Our target is a heavy-metal-associated domain-containing protein from Actinomycetota: MTDITLSVPDISCDHCKHSIEGAVGPLDGVDSAEVSIADRTVRVAFDPTRIDLDTIKAAIDDQGYDVAS

Our starting design is an 88-residue minibinder: SPYRPLKMDVTIIKDGKELRYRLIAHSDGHLIIKLFVGGKPKRIFMKVKGKEYYNYSKFSEEQILDFLDVKPELLEKAEELLEELLSQ

Backbone model:
């Protein structure tokens, strides 16, 4: 299991948080996804043998939010 | 899925230049506008429950002024996209 924190500067409100967590959390191989509005980050715990980071980033982008790294 | 947003790309010709935007509508009513820069869409505007959010830090003054000039047309199209989403 891998734990990573992604910078998503576009996060500004509860709708951003719900949109991102709702898109990432249910992904197969993702154990947890937690948005910090104050930090403008997404913390993701995932199994790298089942899902890669690019798939997680694409899910965030698909909701309309740019991932900085 | 009821959580999949609808998206639409819009091209506006202004002063002989091509401005390309992506509109995104979520079923909870929030709207996102991205401006394409070097082929990559980057968020310039979001509207949620009547509150407007701007992200100008990655854009030139010309890009910002152009966006503000065409924003009413883009929002109108984004609202139409939302109506389409909600009608499904």
């Amino acid at each position: 299991m891998t734990d990573i924190t992604l910078s998503v500067p576009d996060i500004s409100c509860d709708h951003c948080k719900h949109s991102i967590e709702g898109a990432v959390g249910p992904l197969d191989g993702v154990d947890s996804a937690e948005v910090s509005i104050a930090d403008r980050t997404v913390r993701v715990a995932f199994d790298p043998t089942r899902i890669d980071l690019d798939t997680i980033k694409a899910a965030i982008d698909d909701q309309g939010y740019d991932v900085a790294s | 899925s009821p959580y999949r947003p609808l998206k639409m790309d819009v091209t506006i010709i202004k002063d002989g230049k091509e401005l390309r935007y992506r509109l995104i509508a979520h079923s909870d009513g929030h709207l996102i506008i991205k401006l394409f820069v070097g082929g990559k869409p980057k968020r310039i505007f979001m509207k949620v429950k009547g509150k407007e959010y701007y992200n100008y830090s990655k854009f030139s003054e010309e890009q910002i002024l152009d966006f503000l000039d065409v924003k009413p047309e883009l929002l109108e199209k984004a609202e139409e996209l939302l109506e389409e989403l909600l009608s499904q």

The site we'll follow takes H15, C16, S19, D61, D62 and Q63 from the target's helices, and D10, S12, C13, G64, Y65 and D66 from its loops. At the outset, the binder cannot be placed on the target with confidence. Every structure and binding effect here is a computed, presumably reasonable guess, not a measurement.

## Round 1: R4Y + K49Q

When R4Y + K49Q is introduced into the starting design, predicted binding holds about steady. Two binder loops each lose a positive charge, but we still have no reliable pose to interpret. We keep the start.

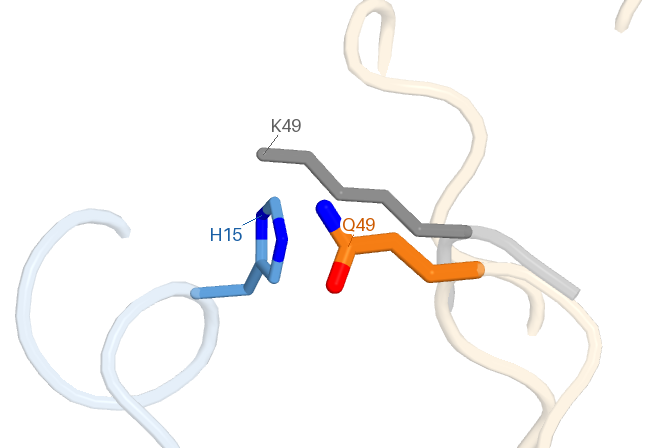
K49Q with target H15; in close-ups, the old side chain is gray, the new one orange and target residues blue. These views use one predicted model apiece and draw its polar contacts as dashes; the description keeps to bonds found in a majority of the models.

## Round 2: Y3E + H26Q

Y3E + H26Q seems to hurt predicted binding. A loop tyrosine turns acidic and a histidine on the second strand becomes an amide. Without a dependable pose, we can't say why. Neither mutation stays.

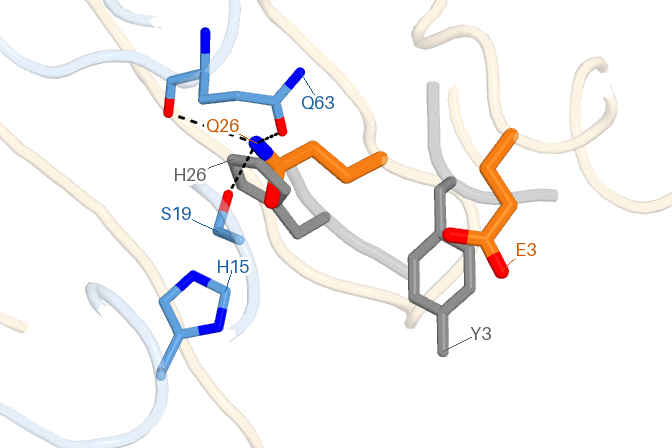
Y3E + H26Q with target H15, S19 and Q63.

## Round 3: H26I + V48L

Following H26I + V48L, the modelled complex shows impaired binding. Both strand positions receive hydrophobic side chains, but placement remains uncertain, so contacts offer no explanation. We discard the pair.

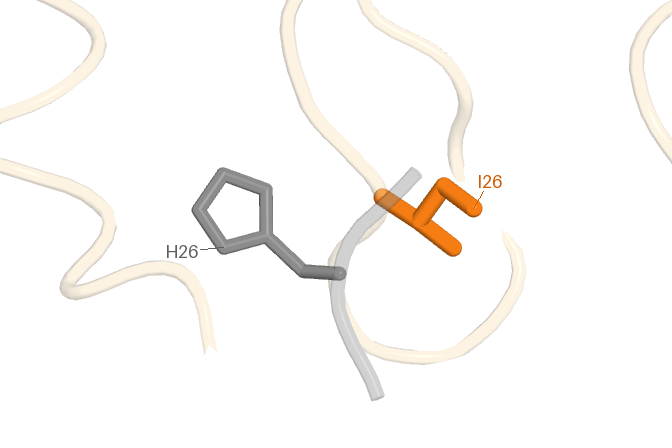
H26I, with the old binder laid onto the new pose and no target residue close enough to draw.

## Round 4: R43M

In the prediction, R43M makes the binder stickier toward the target. Now we have a credible pose. On the binder's fourth strand, M43 rests against target D10 and Y65, while its backbone hydrogen-bonds to target D66. A flexible, nonpolar side chain plausibly suits the tyrosine ring better than arginine does. We carry R43M forward.

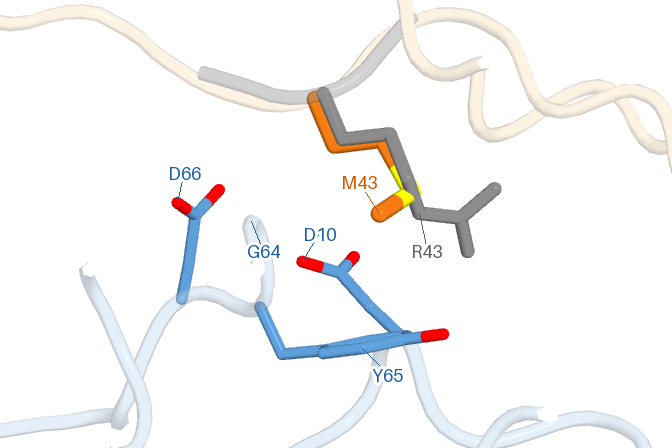
R43M with target D10, G64, Y65 and D66.

## Round 5: D28S

Here's the takeaway for D28S: predicted binding hardly moves. The binder's loop aspartate touches and hydrogen-bonds to target H15, whereas serine makes no lasting contact. Binder Y3 gains a hydrogen bond to target H18, and binder Y53 leaves target S12. Perhaps these changes offset each other. D28 stays.

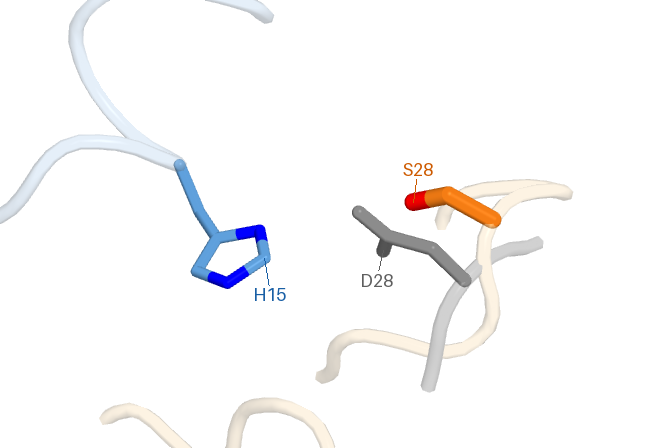
D28S with target H15.

## Round 6: L6K + K49D

When L6K + K49D enters the best design so far, computed binding improves. Position 6, on the first strand, has no steady target contact either way. Loop residue 49 now just grazes target H15, while binder D28 loses its hydrogen bond to that histidine. These contacts don't explain the gain, and we can't credit either mutation alone. We keep both.

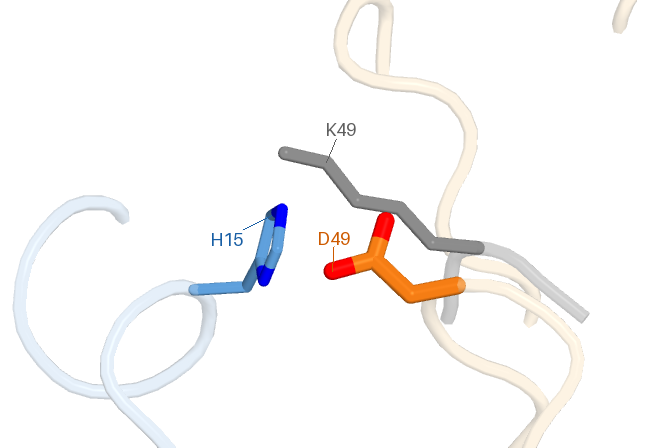
K49D with target H15.

## Round 7: L65K

L65K seems not to matter for predicted binding. This position on the binder's first helix engages the target with neither side chain, which probably explains the indifference. We retain leucine.

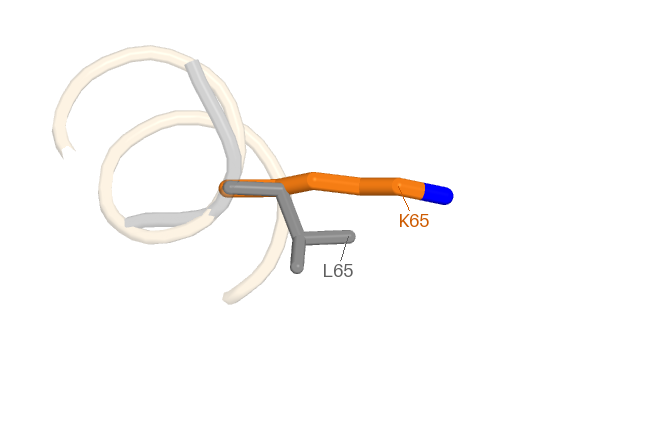
L65K, with no target residue close enough to draw.

## Round 8: M43R

Following M43R, the complex shows weaker predicted binding. Arginine keeps the backbone hydrogen bond to target D66 and adds a bond to the backbone of target D10, while binder D28 bonds to target H15 again. But the packing against target Y65 disappears, suggesting that this nonpolar contact outweighs the extra hydrogen bonds. M43 stays.

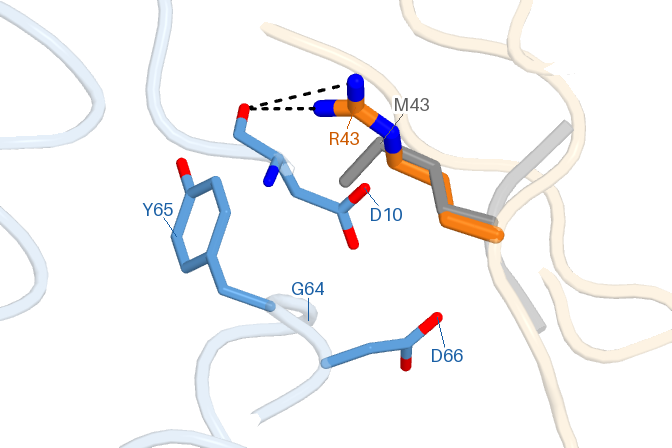
M43R with target D10, G64, Y65 and D66.

## Round 9: V48L

As modelled, V48L leaves the binder less sticky. Valine, on the fourth strand, nestles against target C13 and H15; leucine meets only H15. Binder K7 also lets go of target D62, although binder D28 and H30 gain contacts with target H15 and Y65, respectively. The longer side chain may shift how the sheet sits. We keep valine.

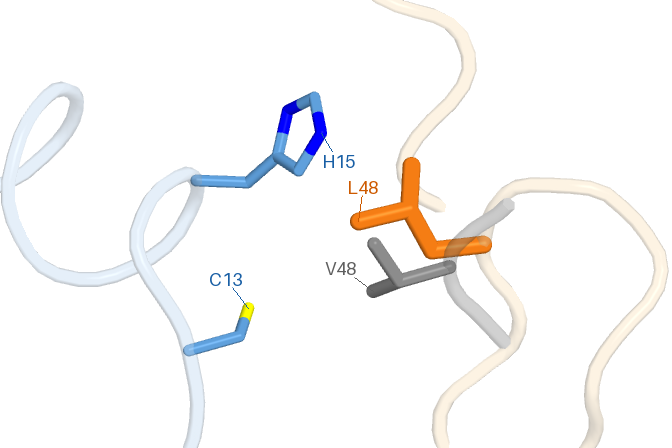
V48L with target C13 and H15.

## Round 10: M46H

The takeaway for M46H: predicted binding improves greatly. On the fourth strand, methionine lies against target C16, whereas histidine hydrogen-bonds to target S12. Its polar ring may be a better partner for this serine-bearing loop. Binder D28 also regains its bond to target H15, while binder H30 loses a bond to target Y65, and binder I32 and K34 stop pressing on target G64. A wider resettling may therefore contribute. We adopt H46.

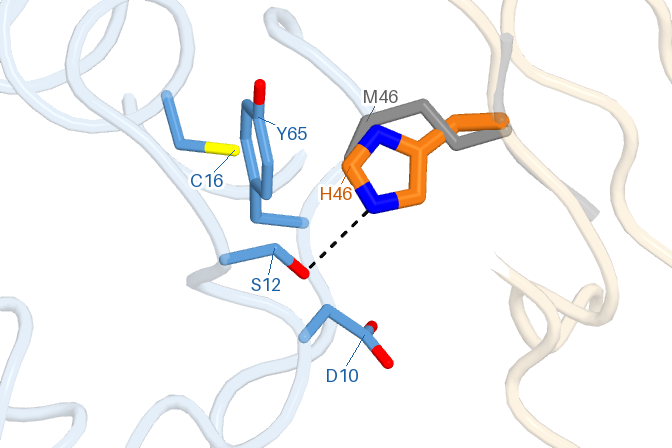
M46H with target D10, S12, C16 and Y65.

## Round 11: K34E + D49L

When K34E + D49L is introduced, predicted binding declines sharply, and the pose becomes unreliable. Binder K34, on the third strand, forms a salt bridge with target D66 and bonds to the backbone of target G64; glutamate would likely be repelled there. Binder D49 by now hydrogen-bonds to target H15, which a leucine side chain cannot do. Either loss could be responsible. We drop both mutations.

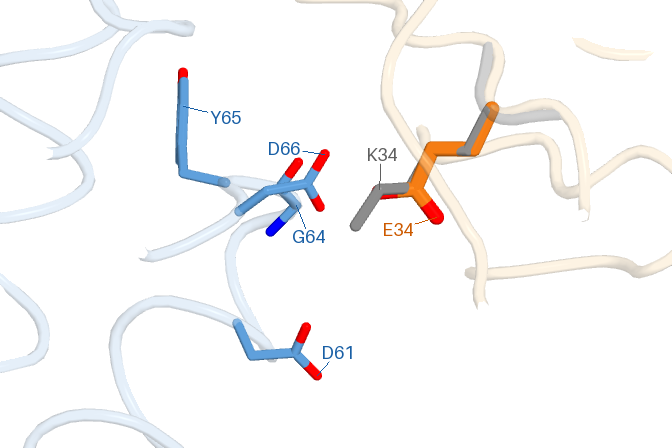
K34E, with the variant laid onto the earlier design's pose, beside target D61, G64, Y65 and D66.

## Round 12: K42M

K42M appears to make little difference to computed binding. Lysine and methionine at this fourth-strand position both merely brush target D66, so the charge probably contributes little. K42 stays.

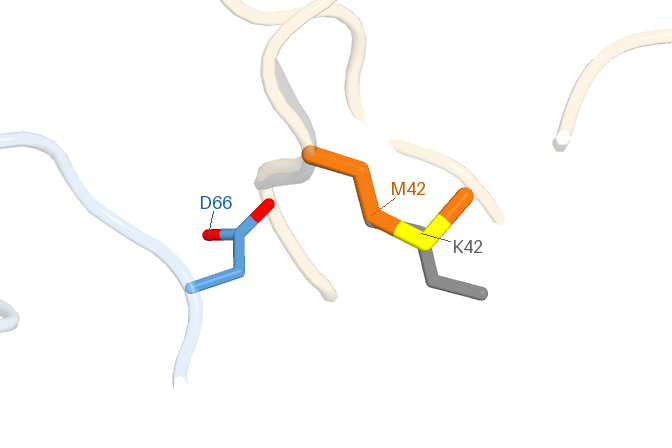
K42M with target D66.

## Round 13: Y21F + K34R

Following Y21F + K34R, the modelled complex shows improved binding. Position 21, on the second strand, has no lasting target contact before or after. R34 preserves lysine's links to target G64 and D66, lies against G64, and reaches target D61 with a salt bridge and a hydrogen bond to its backbone. Arginine's broad charged group plausibly helps by spanning both aspartates, though the pairing prevents us from isolating its effect. Both mutations go forward.

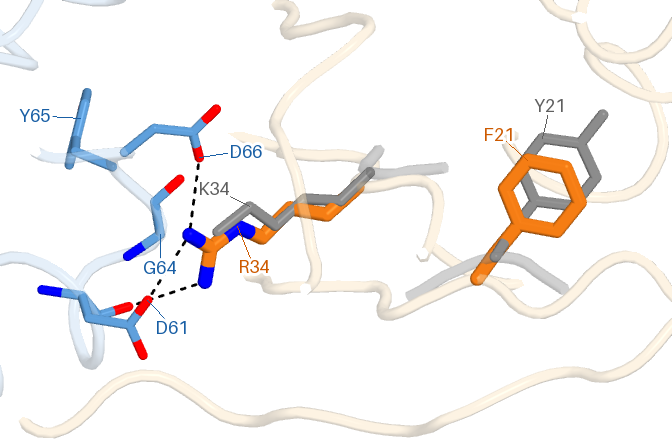
Y21F + K34R with target D61, G64, Y65 and D66.

## Round 14: H26T

H26T is predicted to render the binder far less sticky. Histidine leans on target Q63 and hydrogen-bonds to its backbone; with threonine, no trustworthy pose remains. The short, branched side chain probably cannot bridge that gap. We keep H26.

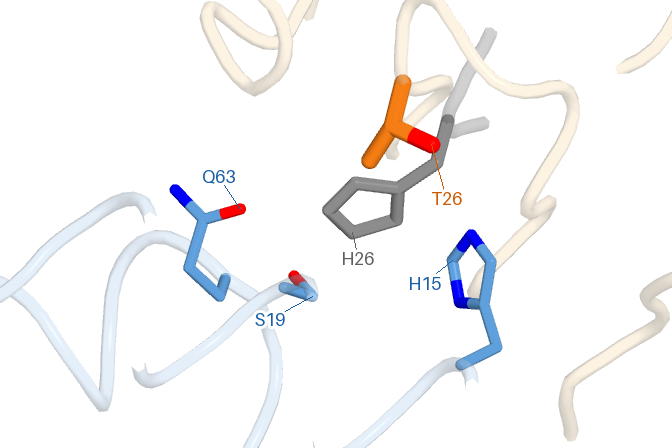
H26T with target H15, S19 and Q63.

## Round 15: R4H

Here's the verdict on R4H: expected binding holds roughly steady. Neither residue at this loop position holds on to the target. Its binder neighbor Y3 picks up contacts with target G22 and Q63, without evident benefit. R4 stays.

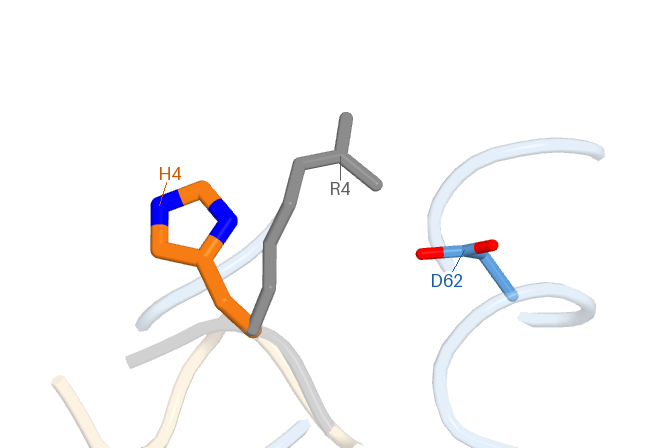
R4H with target D62.

## Round 16: P5T + M43I

When P5T + M43I enters the best design so far, predicted binding falls steeply, and placement becomes uncertain. We lose a loop proline resting on target Q63 and the methionine covering target D10 and Y65. Threonine may loosen the loop, and branched isoleucine may lack methionine's reach, but we can't separate the two effects. Neither is kept.

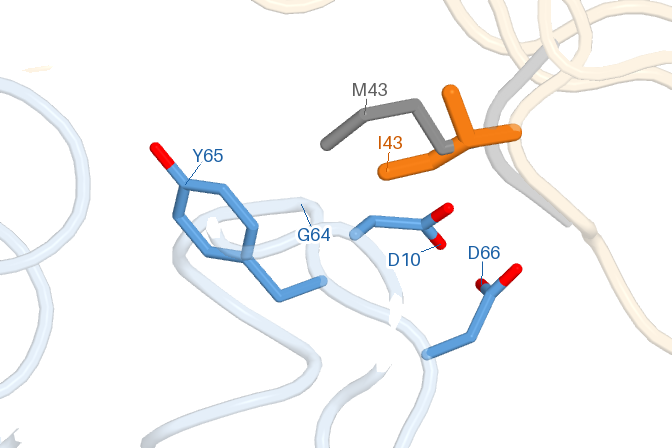
M43I with target D10, G64, Y65 and D66.

## Round 17: M43N

M43N seems to hurt modelled binding badly. Asparagine still contacts target D10 and D66 and adds a hydrogen bond to the backbone of target G64, but it gives up target Y65. Binder R34 loses its own bond to G64, and binder N55 its bond to D10; new contacts from binder Y3 and D28 apparently don't compensate. As with arginine, a polar group looks like a poor substitute for packing against the tyrosine. M43 stays.

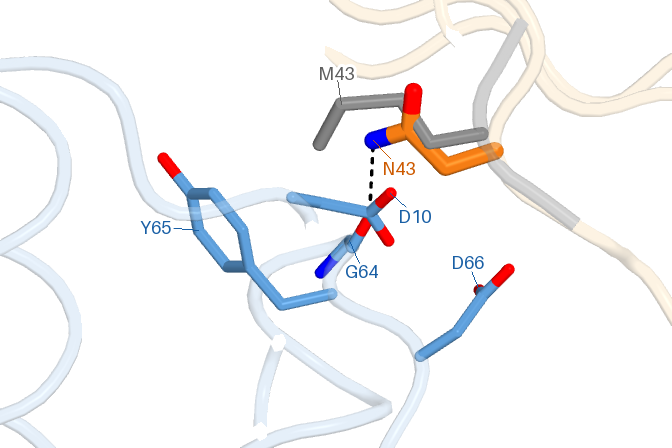
M43N with target D10, G64, Y65 and D66.

## Round 18: H26R

Following H26R, the complex shows much poorer predicted binding. Arginine retains the bond to the backbone of target Q63 and adds bonds to target S19 and Y65, but rests on S19 instead of Q63. Binder D28 now touches target H15 without a hydrogen bond, and binder Y3 meets target H18 and S19. Since shorter threonine also fares badly, the fit of histidine's ring may be what counts. We keep H26.

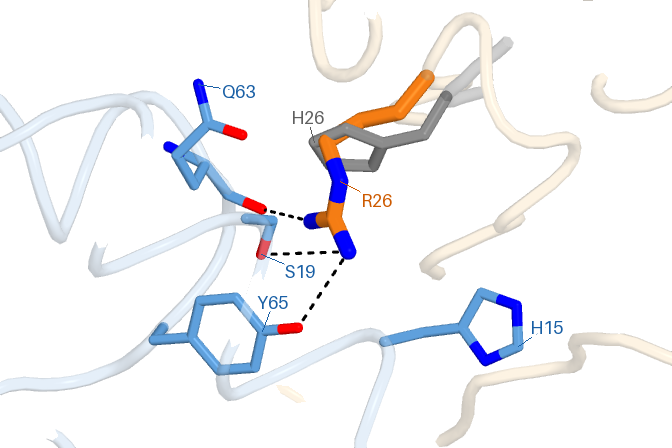
H26R with target H15, S19, Q63 and Y65.

## The final design

The best design overall comes from round 13 and carries L6K + Y21F + K34R + R43M + M46H + K49D. Its modelled interface is confident, and it is predicted to bind far better than the start.

Here is its sequence: SPYRPKKMDVTIIKDGKELRFRLIAHSDGHLIIRLFVGGKPKMIFHKVDGKEYYNYSKFSEEQILDFLDVKPELLEKAEELLEELLSQ

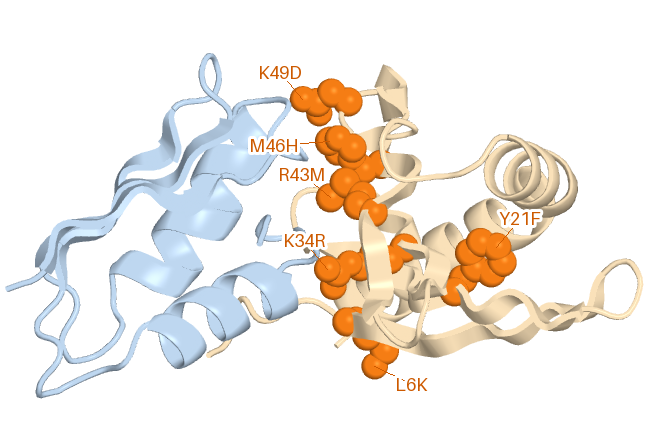
The whole final complex, with the target pale blue, the binder pale orange and side chains that differ from the start as orange spheres.

So what does this target want? The predictions favor a binder sheet with methionine at 43 against target Y65, histidine at 46 bonding to target S12, histidine at 26 against target Q63, and compact valine at 48 beside target H15.

They also favor positive charge facing the target's aspartates: arginine at 34 spans D61 and D66, although it is only tried alongside another mutation. Binder K7 pairs with target D62, and binder K58 with target D10 and D66, but neither is varied. Binder D28 and D49 hydrogen-bond to target H15, though serine is tolerated at 28 in an earlier design.

The predictions argue against polar or charged residues at 43, replacing the histidine at 26, lengthening the side chain at 48 and, less certainly, an acid at 34. Above all, they discourage trading a well-fitted contact for extra hydrogen bonds at 26 or 43.